Antibody design against a HicA family toxin

The target was a bacterial HicA family toxin of a type II toxin-antitoxin system.

Target sequence: MPKKIRELIRELGNSGFYEISRAGKGSHRKFAHLNYSGSVTVSGNPSDDAKPYQEKQVRIASEVTKS

Starting Fv, numbered sequentially along each chain: VH: QVQLVQSGAEVKKPGSSVKVSCKASGGNLSDLVIGWVRQAPGQGLEWVGSVKLSSGTTNYARKFQGRVTITADKSSNIAYMELTSLRFEDTAVYYCARELQLYDDETGRLIILTIPVWGQGTTVTVSS VL: QSALTQPPSASGSPGQSVTISCTGTYNDNGDRGYVSWYQQHAGKVPKLMIFEDNRRRSGVPDRFSGSKSGNTASLTVSGLQAEDEADYYCSSPGSGGGTLVFGGGTKLTVL

The predicted pose of the binder on its target:
Amino acid sequence: MPKKIRELIRELGNSGFYEISRAGKGSHRKFAHLNYSGSVTVSGNPSDDAKPYQEKQVRIASEVTKS
Amino acid sequence: QVQLVQSGAEVKKPGSSVKVSCKASGGNLSDLVIGWVRQAPGQGLEWVGSVKLSSGTTNYARKFQGRVTITADKSSNIAYMELTSLRFEDTAVYYCARELQLYDDETGRLIILTIPVWGQGTTVTVSS
Amino acid sequence: QSALTQPPSASGSPGQSVTISCTGTYNDNGDRGYVSWYQQHAGKVPKLMIFEDNRRRSGVPDRFSGSKSGNTASLTVSGLQAEDEADYYCSSPGSGGGTLVFGGGTKLTVL
Repeated sequence: MPKKIRELIRELGNSGFYEISRAGKGSHRKFAHLNYSGSVTVSGNPSDDAKPYQEKQVRIASEVTKS
Repeated sequence: QVQLVQSGAEVKKPGSSVKVSCKASGGNLSDLVIGWVRQAPGQGLEWVGSVKLSSGTTNYARKFQGRVTITADKSSNIAYMELTSLRFEDTAVYYCARELQLYDDETGRLIILTIPVWGQGTTVTVSS
Repeated sequence: QSALTQPPSASGSPGQSVTISCTGTYNDNGDRGYVSWYQQHAGKVPKLMIFEDNRRRSGVPDRFSGSKSGNTASLTVSGLQAEDEADYYCSSPGSGGGTLVFGGGTKLTVL
């Protein structure tokens, strides 16, 4: 039912987001896109279940960056 | 895609002030940050400052502190740059630009990552 | 408040490669600088070409590449073409946070 954190990261990458190097600590990873205001932070280990707010945030970011 | 449209060219006398506007439209305008970059004739690019439209929070290059005021009207998505006590060397093209910014958790510092979108420029000429 | 040093000019013949340096990049957390490169043709607005040191903006030919080693970032233009003749600027975050610094610019001439 819930997606894994690794699936959210894959979805961001498929939408053209890139991981910002040296931004964030440990399991807090930050992603940017030239056509997106702000950044997307994804917390948690790749094998963890994503929380609903994380799934929504990634979905919205992906939709906003579609051409 | 975000687009930036600036106000028209200005001719000003020394000692006066100029206020340039920059309207953002299209694309995702949430969390928009507008920076200002100037270029004197035959010279390089010089960062002036920025404003985050949602909060009005500003940052200025040290060179311009005391003479520049950057403001925003978030309801209309317009940023303004006002430069006072104009001198002949303030003659330049003034660009507004959309900045991508990041808060760096490790250092606690705000980072300007890059500038992907530029306005068309506003020529300001300071002449007697 | 880092200064960024670029050579004022560079040149090459069509088909050759040229490298433009940018020294003094951001170093508060090591040698990472979040370096960007902008192209500006005469009378035109600057155009972002390279960001995050070495990432190419969509639509930029792959003959443009960025790299960084220590406090020096480099833009390499391979297979030079006449339309590459322009001014090139690097940028990096300023020290202390919240600011940006541009290099002085490099005029690239295609011979």

All structures and binding outcomes here were computed, and none came from an assay.

The first round made VH Y103R and D105I in CDR-H3, which were predicted to weaken binding relative to the starting design, the initial reference. VH D105 had formed a salt bridge with target K30, and isoleucine could only rest against that lysine. VH position 103 grazed it before and after. Losing the charge pair may have contributed.

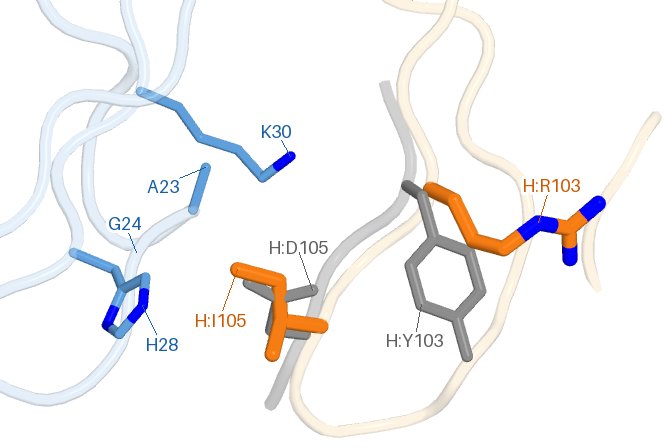
VH D105I and Y103R near target H28 and K30, with old side chains gray, new ones orange and target residues blue. The close-ups each come from a single predicted structure, whose polar contacts are dashed; a bond that most other predictions lack is treated as absent in the text.

Between the reference and a variant with VH S30Q, D104A and P116A, the better predicted binder was the reference, by far. The variant could not be placed reliably. In the reference, the VH S30 backbone hydrogen-bonded to target S37, VH P116 lay against target L34, and VH D104 had no lasting contact. No single change could be blamed.

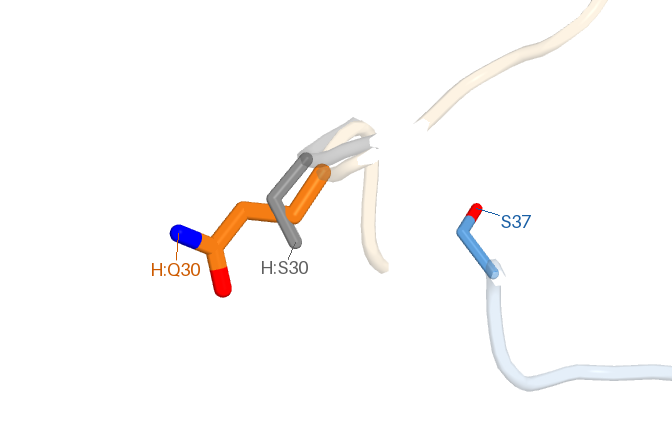
VH S30Q beside target S37, overlaid on the reference pose.

VH L113V with VL G30S gave a predicted loss of affinity. VH L113 had covered target I20, whereas the shorter valine only brushed target Y18, and the new serine scarcely reached target R22. VL Y34 also lost target I20 and S21, and VH L100 lost target L34, suggesting a wider loosening of the hydrophobic contacts.

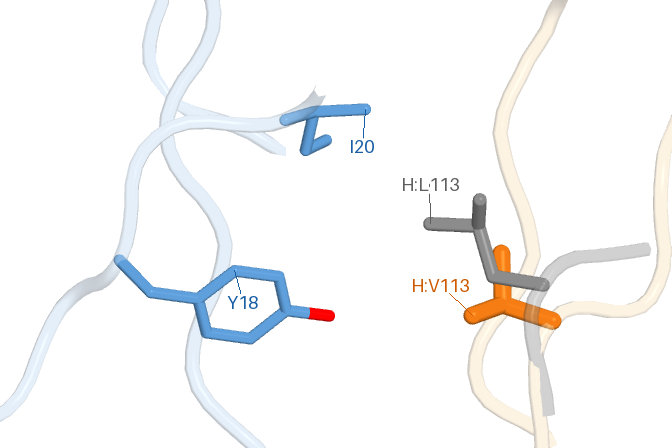
VH L113V with target Y18 and I20.

For the variant with VH R98F and VL R55W, modelled binding strength stayed about level, and the reference was kept. Phenylalanine exchanged a hydrogen bond to the target L34 backbone for packing on target S37. The CDR-L2 tryptophan gave up contact with target Y18, while VH D105 gained target K25. Gains and losses may have cancelled.

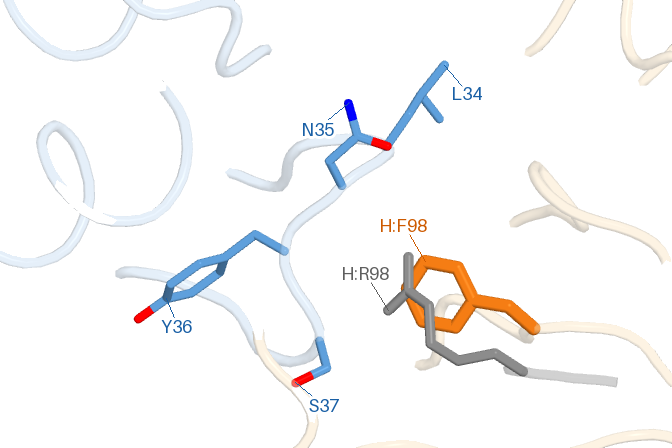
VH R98F beside target L34 through S37.

For VH R98L with D105A, computed binding was lower. Leucine leaned on target N35 but could not donate the hydrogen bond to target L34, and alanine abandoned the salt bridge with target K30. Backbone bonding to target S37 moved from VH S30 to VH V33 and E99, apparently without making up for those polar losses.

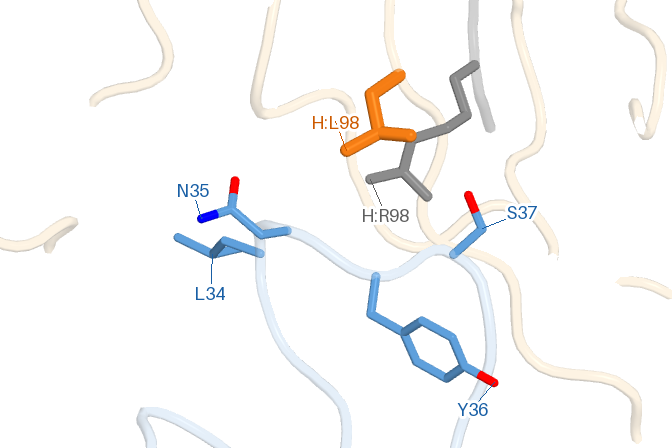
VH R98L with target L34, N35 and S37.

Relative to the reference, VH D31N with L102F was predicted to favor complex formation, and this variant became the reference. VH F102 kept leucine's contacts with target I20 and K30, though not A23, while VH position 31 still only skimmed target S37. VH D104 and E106 gained salt bridges with target R22. The larger ring may have reseated CDR-H3, but neither change was tested alone.

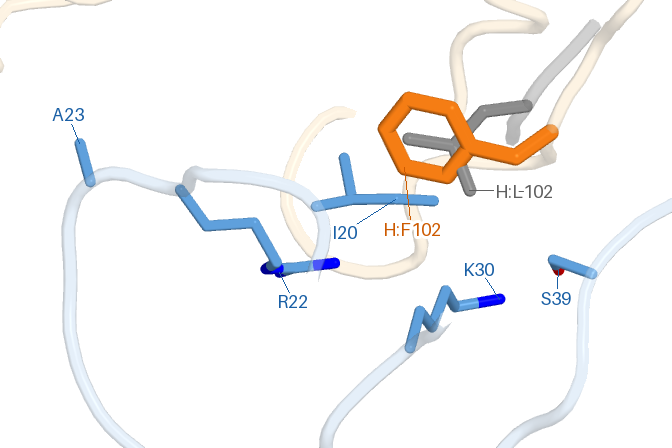
VH L102F among target I20, R22, A23 and K30.

The next round made VL R32D and F51D, which were predicted to weaken binding greatly and left no dependable pose. VL R32 had rested on target S21, and the framework residue VL F51 on target Y18 and L34. A small carboxylate was probably a poor substitute for a ring against those aromatic and aliphatic side chains.

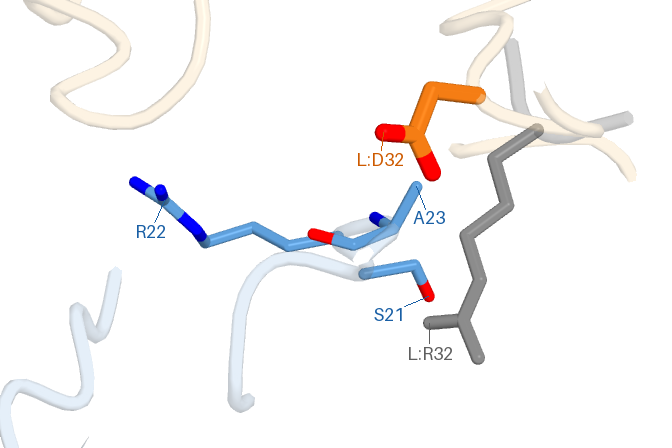
VL R32D near target S21, R22 and A23, overlaid on the reference pose.

Of the reference and a variant with VH N28F and R98Q, neither was clearly the better predicted binder, so the reference stood. In CDR-H1, phenylalanine kept target V64 and added Y36, while the CDR-H3 glutamine hydrogen-bonded to target S37 instead of L34. Elsewhere CDR-H3 gained target A23 and G24 but lost its packing through VH F102 on target K30 and its salt bridges to target R22.

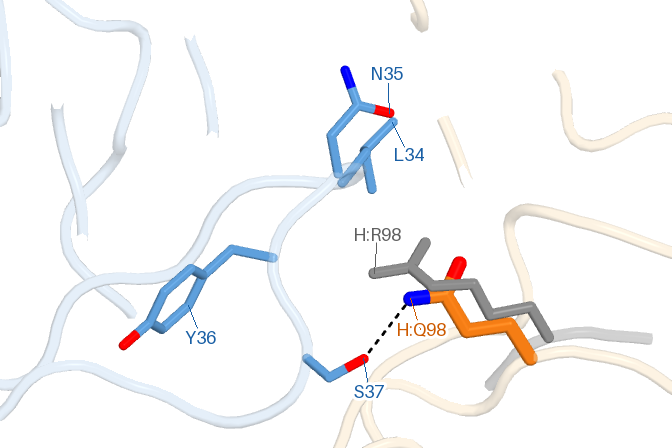
VH R98Q beside target L34 through S37.

Combining VH L32T, VH L113W and VL R32S brought a large predicted loss of affinity, with no trustworthy bound structure. VH L32 had been marginal at target S37, VH L113 had sat on target I20, and VL R32 on target S21. Tryptophan may have been too bulky for the leucine's place, although the accompanying changes left that uncertain.

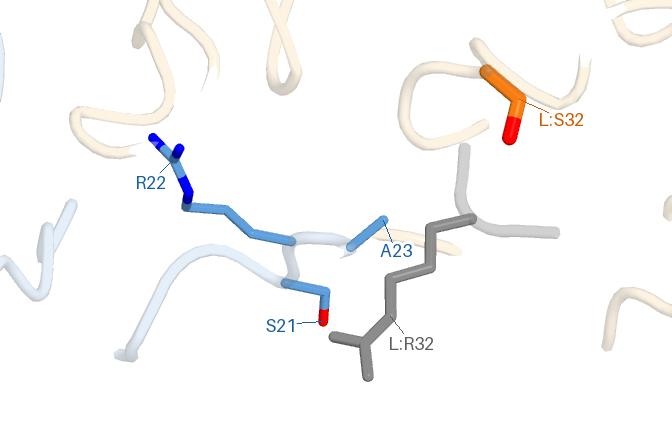
VL R32S with target S21, R22 and A23, superimposed on the reference pose.

For the variant with VH N28S and VL D28A, expected binding strength held roughly steady, and neither change was kept. Serine traded packing on target V64 for hydrogen bonds with target S37, and VL position 28 stayed out of contact. Target R22 lost its CDR-H3 salt bridges but gained a hydrogen bond from the VL D31 backbone, perhaps an even exchange overall.

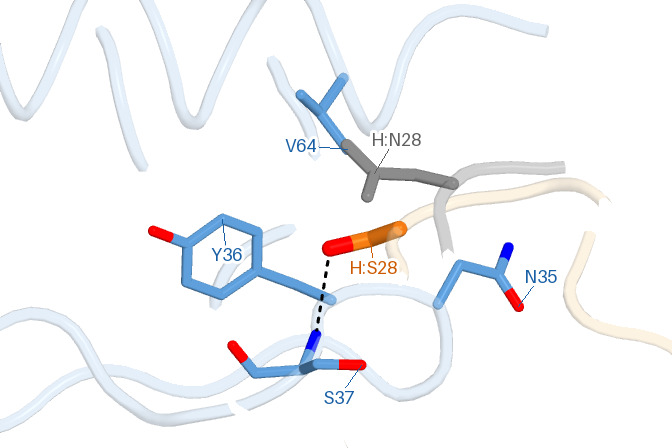
VH N28S near target Y36, S37 and V64.

For VH R98M, VH L100K and VL F51K together, predicted binding was far lower, and no credible pose emerged. Each original residue had engaged target L34, the arginine through a hydrogen bond to its backbone and the others through packing. Placing lysines around that hydrophobic side chain was a plausible cause.

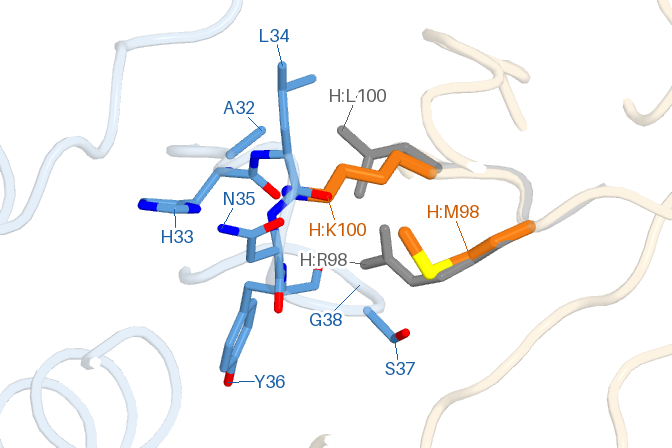
VH L100K and R98M near target H33, L34 and N35, overlaid on the reference pose.

Compared with the reference, VH Y103L with VL Y34H and F51L was computed to disfavor the complex. VH position 103 lost its backbone hydrogen bond to target K30. Histidine only grazed target I20 and S21, where tyrosine had packed and hydrogen-bonded, and VL L51 reached target Y18 but no longer L34. The smaller side chains seemed to leave the surface underfilled.

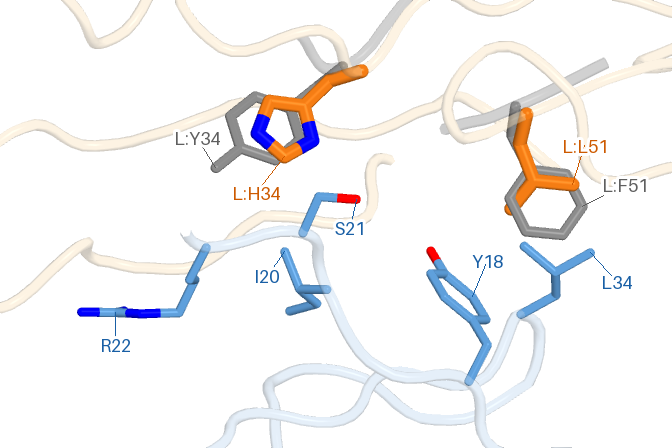
VL Y34H and F51L with target Y18, I20, S21 and L34.

VH S54I and VL R55H came next and were predicted to weaken binding. VH position 54 in CDR-H2 had no persistent contact either way, and histidine lay against target Y18 as arginine had. VH E106 lost its salt bridge to target R22, but the contacts did not clearly explain the decline.

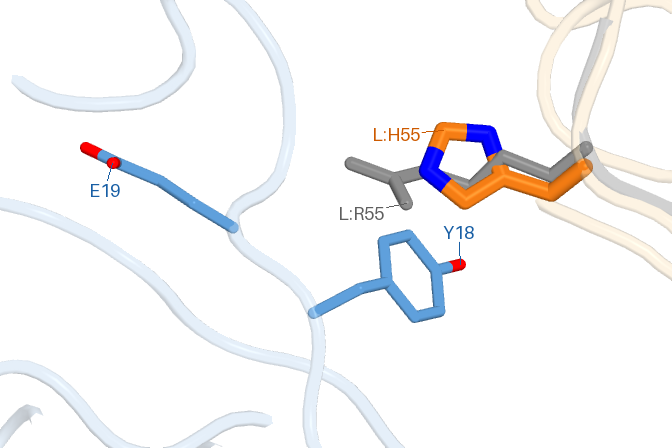
VL R55H beside target Y18 and E19.

Between the reference and a variant with VH Q101T, VL G33D and VL L100F, the better predicted binder was the variant, which became the reference. Threonine only skirted target G38 and S39, and neither VL position held a steady contact. Elsewhere, VH Q1 gained a hydrogen bond to target N35, VH L100 added target H33, and VH F102 added target A23, while the CDR-H3 salt bridges to target R22 disappeared. The benefit was probably indirect, through loop positioning, and could not be assigned to one change.

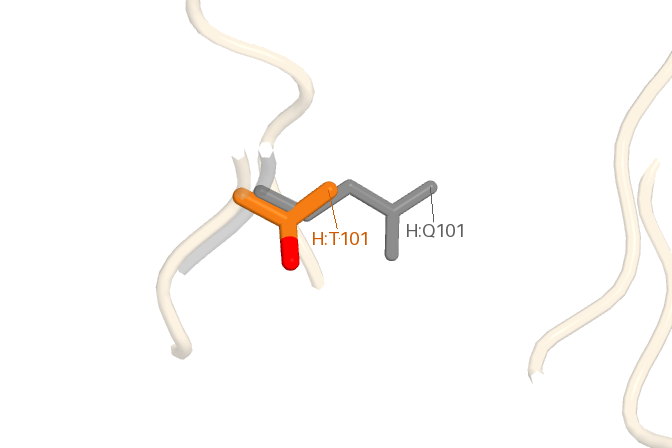
VH Q101T, with no target residue near enough to be drawn.

VH S30R with L32D gave roughly equal predicted affinity and was not carried forward. Both original CDR-H1 residues had lightly touched target S37. Arginine lost that touch while aspartate made a hydrogen bond there, suggesting that this polar edge tolerated charge without rewarding it.

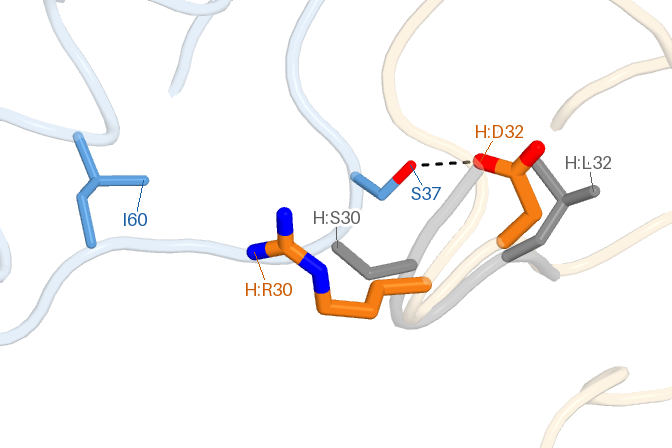
VH L32D and S30R near target S37 and I60.

For the variant with VH N28I, L100F and L110E, modelled binding strength shrank sharply. Isoleucine kept target V64 and added Y36, and VH position 110 remained out of contact. Phenylalanine kept target L34 but exchanged H33 for A32 and G38. Meanwhile VL L48 lost target L34, VH L113 lost target I20, VH F102 lost target K30, and VL R32 came near the like-charged target R22. The ring may have displaced its neighbors, or the glutamate may have disturbed CDR-H3.

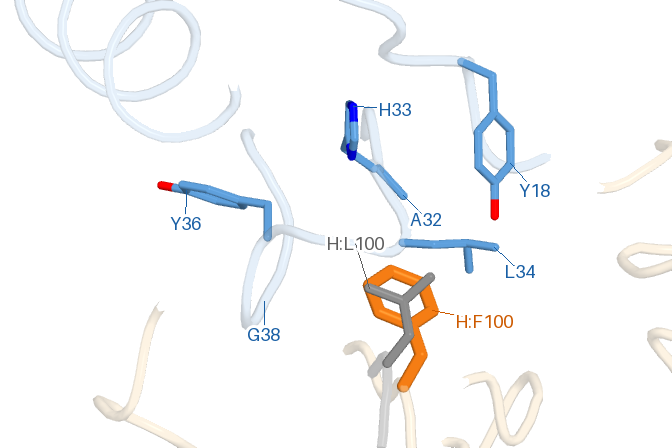
VH L100F among target A32, H33, L34 and G38.

For VH N31S, VH D105W and VL R32Y, computed binding was about steady, and the reference stayed. Serine loosened the contact with target S37, tryptophan dropped the salt bridge with target K30, and tyrosine kept only a faint contact with target R22. However, VH E106 paired with target K25, and VL D33 replaced VL D31 as the salt-bridge partner of target R22. These alternative pairings may have compensated.

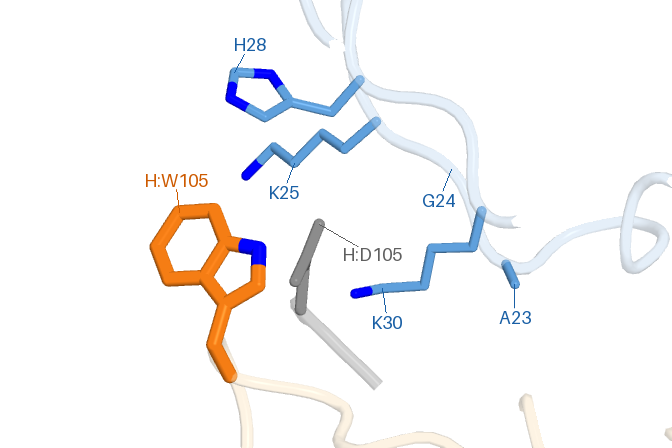
VH D105W near target K25, H28 and K30.

Relative to the reference, VH F102R with VL D31S was predicted to disfavor the complex strongly, and the variant had no reliable placement. VH F102 had lain across target I20, A23 and K30, while VL D31 had formed a salt bridge with target R22. Replacing the ring with a positive charge while removing an acid probably suited this basic region poorly.

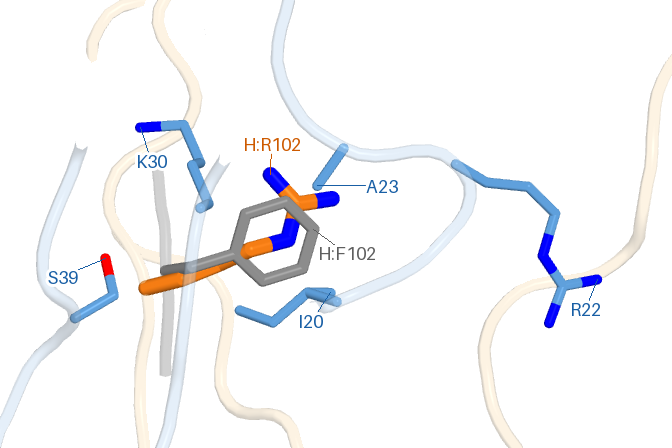
VH F102R among target I20, R22, A23 and K30, overlaid on the reference pose.

The best design overall carried VH D31N, Q101T and L102F with VL G33D and L100F. It was predicted to bind far better than the start, with a confidently modelled interface.

Final sequence: VH: QVQLVQSGAEVKKPGSSVKVSCKASGGNLSNLVIGWVRQAPGQGLEWVGSVKLSSGTTNYARKFQGRVTITADKSSNIAYMELTSLRFEDTAVYYCARELTFYDDETGRLIILTIPVWGQGTTVTVSS VL: QSALTQPPSASGSPGQSVTISCTGTYNDNGDRDYVSWYQQHAGKVPKLMIFEDNRRRSGVPDRFSGSKSGNTASLTVSGLQAEDEADYYCSSPGSGGGTFVFGGGTKLTVL

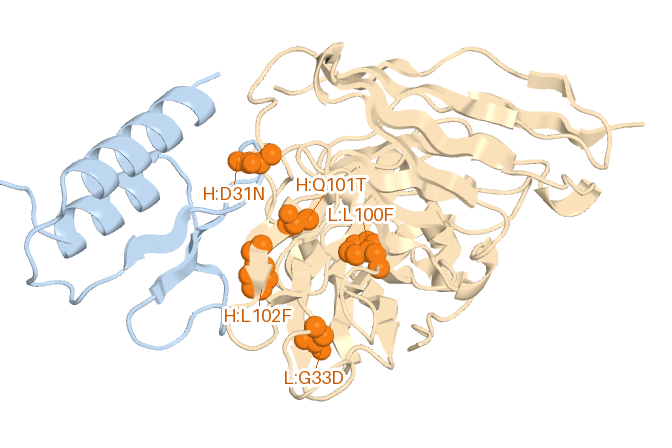
The whole final complex, with the target pale blue, the binder pale orange and side chains that differ from the start as orange spheres.

The predictions favored closely fitted nonpolar side chains on two target patches. Around target L34 and Y18, these were leucine at VH 100, proline at VH 116, leucine at VL 48 and phenylalanine at VL 51. Around target I20, they were phenylalanine at VH 102, leucine at VH 113 and tyrosine at VL 34. Hydrogen bonds from VL Y34 and E52 to target S21 bordered this core, along with acids facing the target's basic residues, VH D105 at K30 and VL D31 at R22. Individual salt bridges seemed replaceable when others formed, and VH 28, 31 and 98 accepted different side chains in some combinations.

Because changes always came in groups, the cautions remained inferences. The predictions disfavored charge at VH 100, VH 102 or VL 51, a ring at VH 100, a smaller or larger residue at VH 113, and smaller replacements for the aromatics at VL 34 and 51. They favored keeping that hydrophobic core well fitted, with acidic partners available for the target's nearby lysines and arginine.